# Side-chain changes in a minibinder against TssJ

The target was TssJ, a type VI secretion system lipoprotein from Oxalobacteraceae: MKRIASCALLALAAGTLSACGGAALAGAVLQMAGVQRPPEVPDAHKPPRTVSIRLHAASTLNGGAGGPPLALVARIYTLRQAEAFERVPYAGFTDPQTERALLGPDLLGVKEVLLIPGQHYEVQEKVSREAGFIGVVALFRAPDGQRWRAAFPAAAAEQGGITLGLHGCAMTAGTGAPPRQRQLARPLSEAHCI

The starting design was a minibinder of 86 residues: SEEERWVDLYAYALAMMETNPGFAASPDNRKLYERVVEKTREEMGSKFDEVERKARELAKAIGKYFAAFPESFAKNVARVLERQIS

Here is the predicted structure of the unmutated complex.
Amino acid sequence: MKRIASCALLALAAGTLSACGGAALAGAVLQMAGVQRPPEVPDAHKPPRTVSIRLHAASTLNGGAGGPPLALVARIYTLRQAEAFERVPYAGFTDPQTERALLGPDLLGVKEVLLIPGQHYEVQEKVSREAGFIGVVALFRAPDGQRWRAAFPAAAAEQGGITLGLHGCAMTAGTGAPPRQRQLARPLSEAHCI
Amino acid sequence: SEEERWVDLYAYALAMMETNPGFAASPDNRKLYERVVEKTREEMGSKFDEVERKARELAKAIGKYFAAFPESFAKNVARVLERQIS
């Protein structure tokens, strides 16, 4: 006998989950019970996603092709859409005003992280439901042409988390949600530092 | 943790000041370092002395990763520090 079945019946009887999670559950529950669906809650008012983000800095971090390892600045973006983010050239991420202009209304927020070689960084990030995507940029001194930027669908990132390896001039995708940039799944040996 | 975050920020600022002459030569960056220390004191309160001790130990261990930089990286680090204490 499942305790879950009793909870589902009681959820309809209670009718009122006033917490942010309750609004999302109420929509699904009301539809299952045949209750007329209430007006859709704006994304800004929904409970935020909690997304696990793990960045693993290699001992060779930011050293390019065989140079000494260095600290690295990484940026974590919350974005309405990914398209503008995916078109910004590397140089466009080096100036805050240019970055804001090029990302435009897609830019909901940015968080900067400084990593040292060998560091394992982990955070549980609260991500607005307005964000369709989470972006990560690694500001390598000698970046590979492609593997310095990653974008993740926020829903997939909430489900599986984000894990990225950060190396001499390239990122690699780890376990969890896959990035939209398929190149990050390719072997690190294929990276070409400047 | 919040304490670990402030240890890291203080250590990064200190490592830049001690090992990166281009960063340390800038009056704006020296002021930024002073602001990092002051903000750490404000946020940590009675924990400040322990945070400072840990930050100095960490800065010694990581200083080599900050020493040999192009100027663009020093600007990126300064931006990170500035945003974290805002």

The site centred on target strand residues V73, R75, E112 and L114, bordered by loops carrying P69, L70, A71 and I116 and by a helical stretch at P96. The binder met it mainly with helices 4 and 5 and the loop between them. All structures and binding outcomes here were computed predictions, and none was measured in an experiment.

## Mutant 1: F73Q

Binder F73, in helix 5, rested against target A71. With glutamine there, the design was far more likely to bind, by the model, and became the running best. Q73 hydrogen-bonded to target N62 and the backbone of L139, and lay against R141. Elsewhere, binder R79 traded its salt bridge with target E112 for a hydrogen bond to the T94 backbone. An amide probably suited these loops because it could pair with polar groups that a phenyl ring could not.

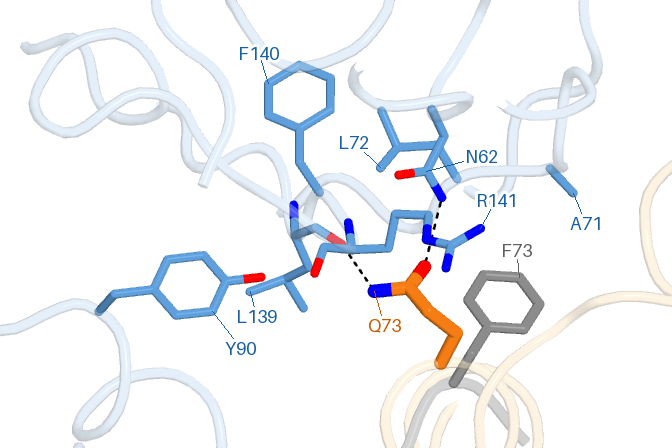
F73Q, with the old side chain in gray, the new one in orange and target residues, including N62, L139 and R141, in blue. These views use one predicted model apiece and draw its polar contacts as dashes; only those that persist from model to model count as bonds in the text.

## Mutant 2: F66L

In helix 4, binder F66 lay across target A71 and L114. The model made the leucine mutant far less likely to bind. L66 reached only A71, and binder V77 also lost touch with L114, although binder R83 gained a salt bridge to target E99. Leucine was probably too small to cover this hydrophobic patch.

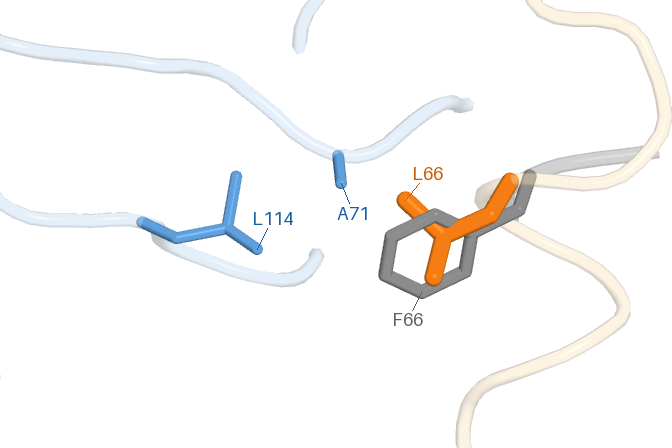
F66L beside target A71 and L114.

## Mutant 3: R79A

Binder R79, in helix 5, touched target P96 and bonded to the T94 backbone, while sitting near the like charge of R75. Cutting it back to alanine made predicted binding less likely. A79 only grazed target E112. Losing the reach to the surface around P96 seemingly cost more than any relief from charge repulsion.

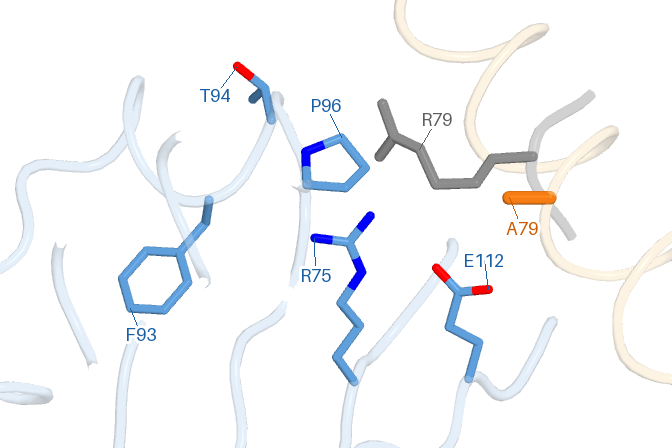
R79A with target R75, T94, P96 and E112.

## Mutant 4: Q73E

Binder Q73 held hydrogen bonds to target N62 and the L139 backbone, and leaned on R141. Glutamate left the design far less likely to bind, by the model. E73 stayed against R141 and bonded to its backbone, but the earlier hydrogen bonds were gone. A carboxylate cannot donate a hydrogen bond as an amide can, which may explain why a similar shape and a nearby positive charge were not enough.

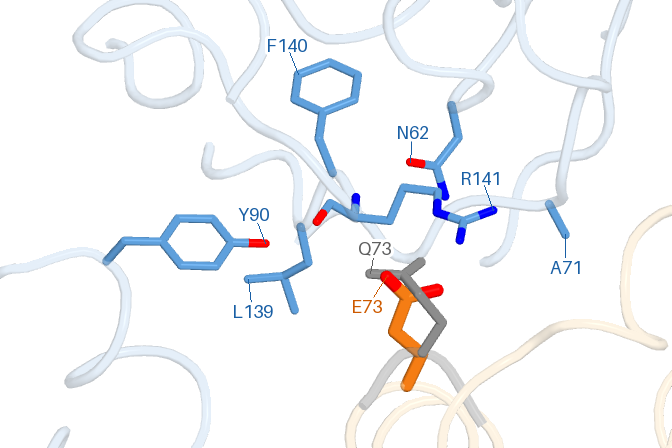
Q73E among target N62, L139, F140 and R141.

## Mutant 5: F66S

Serine replaced the binder ring that covered target A71 and L114. Binding was predicted to be far less likely. The binder could not be placed reliably, so no new contacts could be read. A small polar side chain presumably left the hydrophobic patch without a partner.

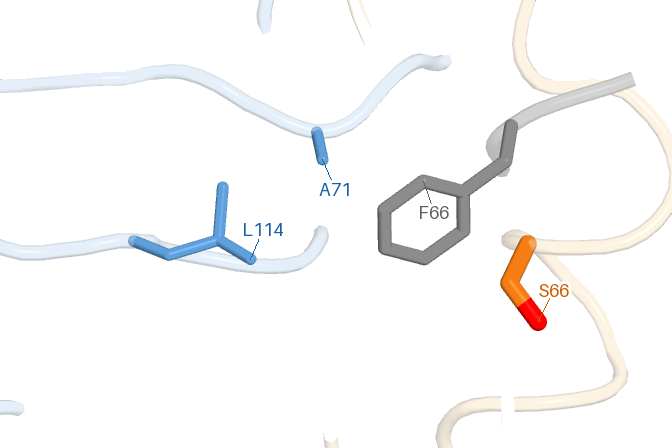
F66S with target A71 and L114.

## Mutant 6: V80K

Binder V80, in helix 5, sat against target V73 and E112. By the model, the lysine mutant was far less likely to bind. K80 touched target E112 and L114 and hydrogen-bonded to the E112 backbone, without forming a salt bridge. The likely cost was a partly buried charge on a largely nonpolar strand surface.

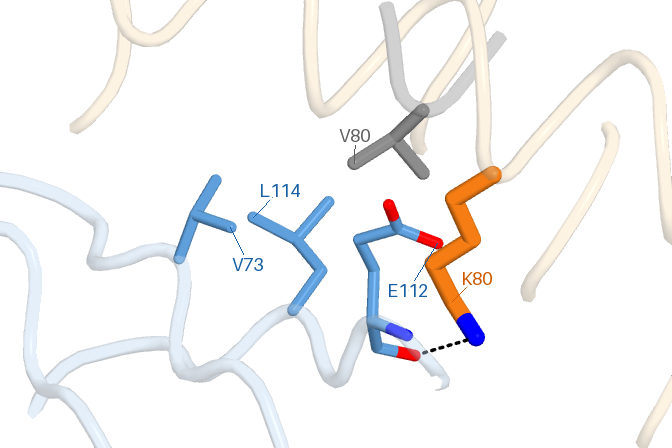
V80K facing target V73, E112 and L114.

## Mutant 7: N76Y

Binder N76, also in helix 5, touched target V73. Tyrosine made the design less likely to bind in the model. Y76 spread over target V73, R75, T94, P96, E112 and L139 and bonded to the F93 backbone. Other contacts shifted: binder Y12 gained a hydrogen bond to target Q119, binder F69 moved from target L70 to V73, and binder Q73 lost its hold on target N62 and R141. The bulky ring probably made room for itself at the expense of more useful interactions.

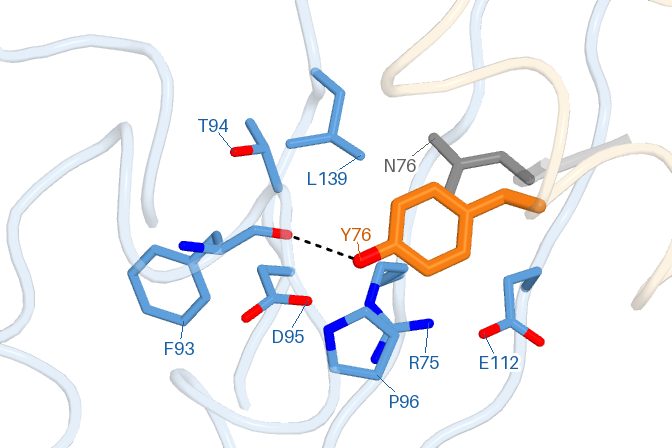
N76Y, with the old binder laid onto the new pose, near target R75, F93, T94, P96 and L139.

## Mutant 8: N76L

Leucine took the place of the same binder asparagine, next to target V73. This design was more likely to bind, by the model, and became the running best. L76 kept V73 and added target L139, while binder Y65 lost a packing contact with target A71. Leucine is close to asparagine in size, and plausibly matched these nonpolar neighbours without crowding them.

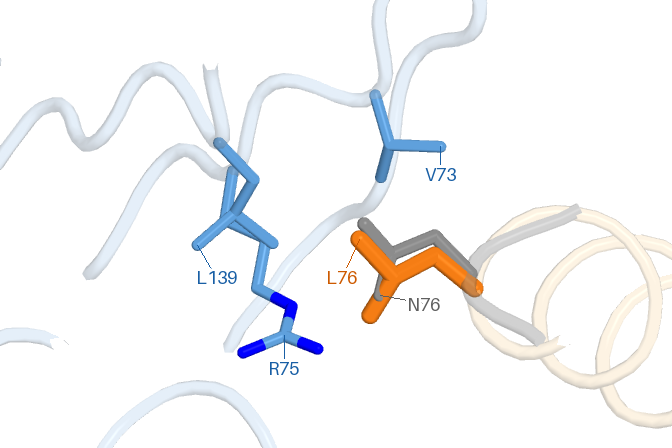
N76L beside target V73, R75 and L139.

## Mutant 9: V80F

Binder V80, in contact with target V73 and E112, was changed to phenylalanine. The model judged binding more likely, and the change joined Q73 and L76 in the running best. F80 lay along target E112, V113 and L114. A broad, uncharged ring could probably cover this strand more fully than valine, without the burial cost of lysine.

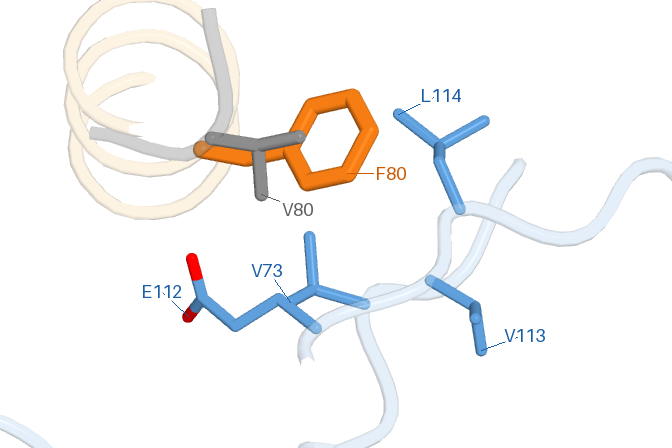
V80F with target V73, E112, V113 and L114.

## Mutant 10: L76I

In the running best, binder L76 now touched only target L139. Isoleucine left the design about as likely to bind, by the model. I76 met both V73 and L139, and binder F80 also picked up target V73. Either medium-sized aliphatic side chain appeared to fill the space adequately, and leucine was kept.

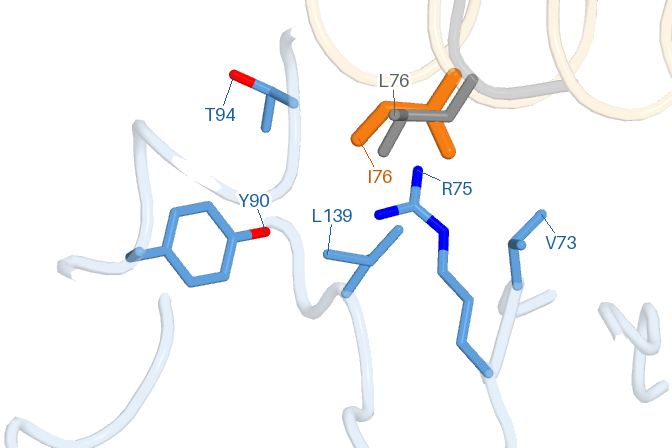
L76I among target V73, R75, Y90, T94 and L139.

## Mutant 11: A68N

Binder A68, in the loop after helix 4, only brushed target P68, L70 and R141. Asparagine made no clear difference to predicted binding and was not carried forward. N68 remained at the fringe of L70 and R141, probably too loosely engaged to matter.

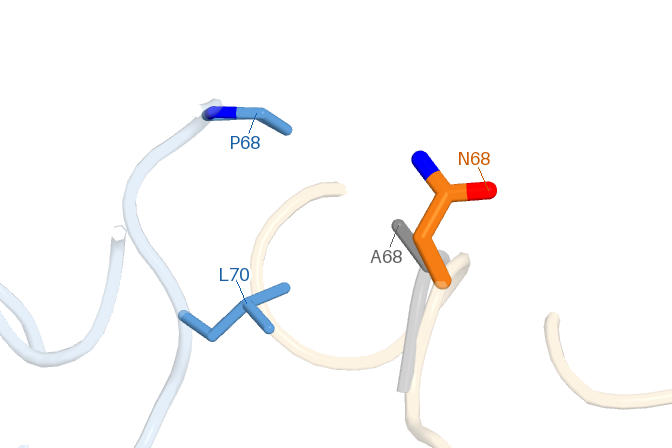
A68N near target P68 and L70.

## Mutant 12: F69V

In the same binder loop, F69 rested on target L70 and A71. The valine mutant was about equally likely to bind in the model, so F69 stayed. V69 retained only L70, suggesting that the ring's further reach to A71 added little.

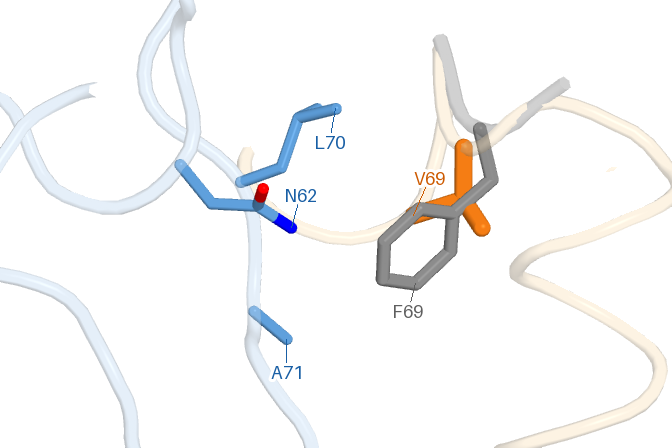
F69V with target N62, L70 and A71.

## Mutant 13: F66Y

Binder F66 now contacted target A71, L114 and I116, and tyrosine added a hydroxyl to its ring. By the model, binding became less likely. Y66 kept A71 and L114, but it lost target I116, as did binder Y12 and I62. Binder Y65 exchanged contact with target P69 for A71. The hydroxyl probably disturbed a snug nonpolar cluster, though the ring may have kept the loss smaller than with leucine or serine.

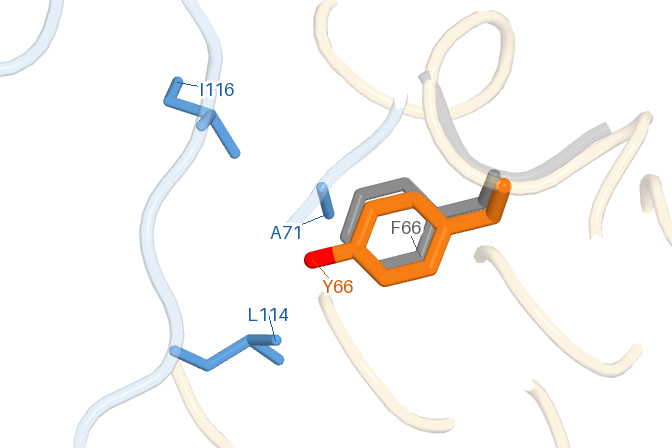
F66Y against target A71, L114 and I116.

## Mutant 14: R79H

Binder R79 still touched target P96 and bonded to the T94 backbone, close to R75. Histidine left the predicted likelihood of binding about the same, and arginine was retained. H79 kept the P96 contact without the hydrogen bond or the like-charge pairing. Taken with the alanine mutant, this suggested that reaching P96 mattered more than having arginine itself.

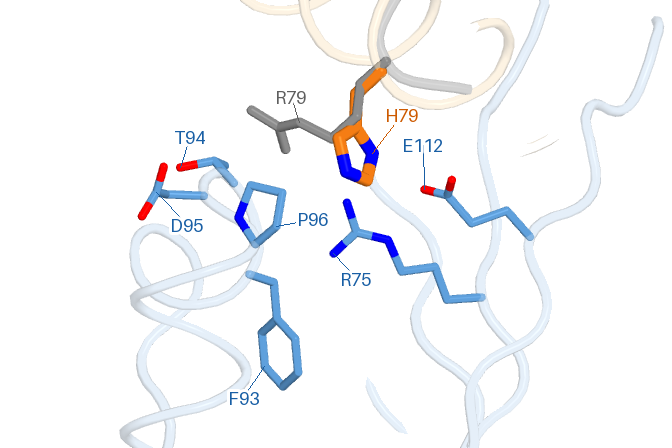
R79H near target R75, T94, D95 and P96.

## Mutant 15: L9I

Binder L9, in helix 1, had no lasting contact with the target. The model found the isoleucine version about as likely to bind, and the running best stood. I9 also stayed clear of the target, so this conservative change probably left the interface alone.

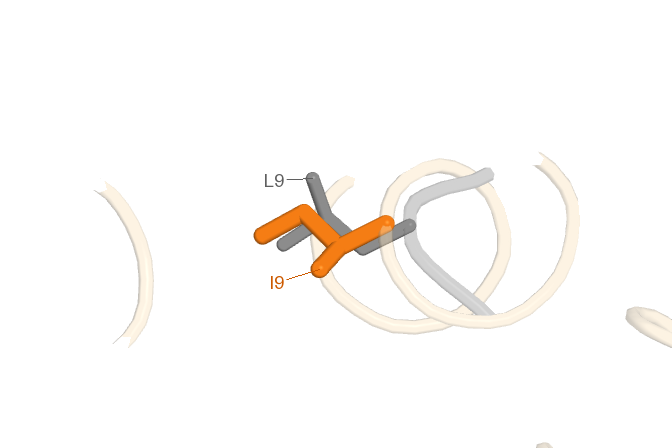
L9I, with no target residue close enough to be drawn.

## Mutant 16: Q84M

Near the end of helix 5, binder Q84 made only glancing contact with target E112. Methionine was neither clearly more nor less likely to bind, by the model, and was not kept. M84 skimmed E112 in the same way, as might be expected at the rim of an interface.

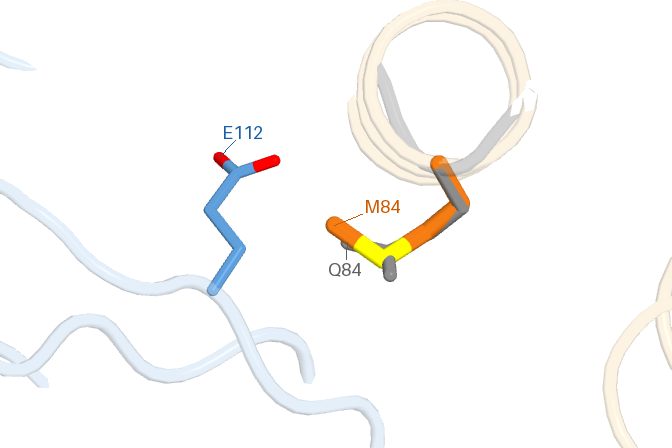
Q84M beside target E112.

## Mutant 17: R83K

Binder R83, in helix 5, lay against target E112 and formed a salt bridge with it, near the positive R75. With lysine, predicted binding was about as likely as before, and R83 remained. K83 preserved both the contact and the salt bridge, so either positive side chain appeared to serve.

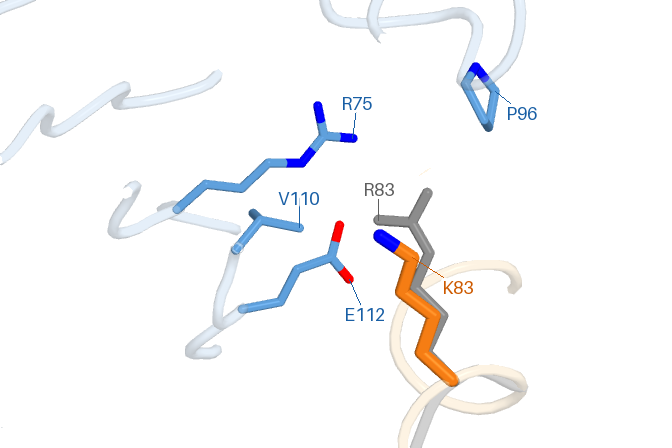
R83K with target R75, P96, V110 and E112.

## The overall best design

The best design was mutant 9, carrying F73Q/N76L/V80F. By the model, it was far more likely to bind than the start, and its interface was predicted with confidence.

Its sequence was: SEEERWVDLYAYALAMMETNPGFAASPDNRKLYERVVEKTREEMGSKFDEVERKARELAKAIGKYFAAFPESQAKLVARFLERQIS

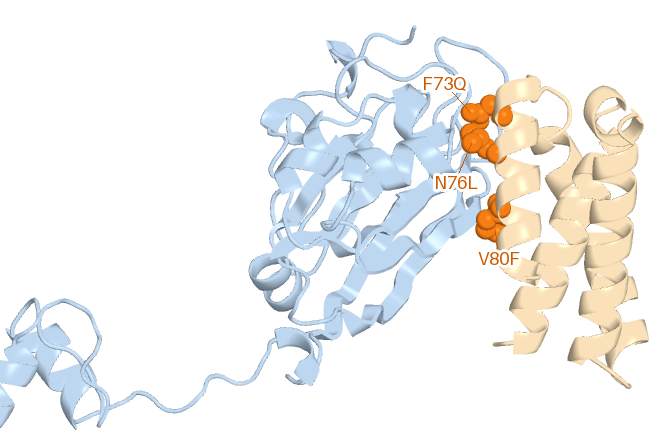
The whole final complex, with the target in pale blue, the binder in pale orange and the side chains changed by F73Q/N76L/V80F as orange spheres.

## What this target wants from a binder

The predictions favored a hydrophobic centre with a precise polar contact beside it. Binder F66 covered target A71, L114 and I116, and outperformed leucine, serine and tyrosine. Around it lay binder Y12, I62, V77 and Y65, the last sharing a backbone hydrogen bond with target A71, though none of these was varied. On helix 5, the model preferred a neutral amide at 73 for target N62 and the L139 backbone, a medium aliphatic side chain at 76 for L139, and phenylalanine at 80 for the strand from E112 to L114.

The edges allowed more choice. Arginine or histidine at binder 79 reached target P96, and arginine or lysine at 83 paired with E112. The changes tried at binder 9, 68, 69 and 84 mattered little.

The predictions argued against shrinking binder 66 or adding a hydroxyl to it, and against glutamate at 73, tyrosine at 76, alanine at 79 and lysine at 80. Neither an opposite charge nearby nor a wider spread of contacts was enough to make predicted binding more likely.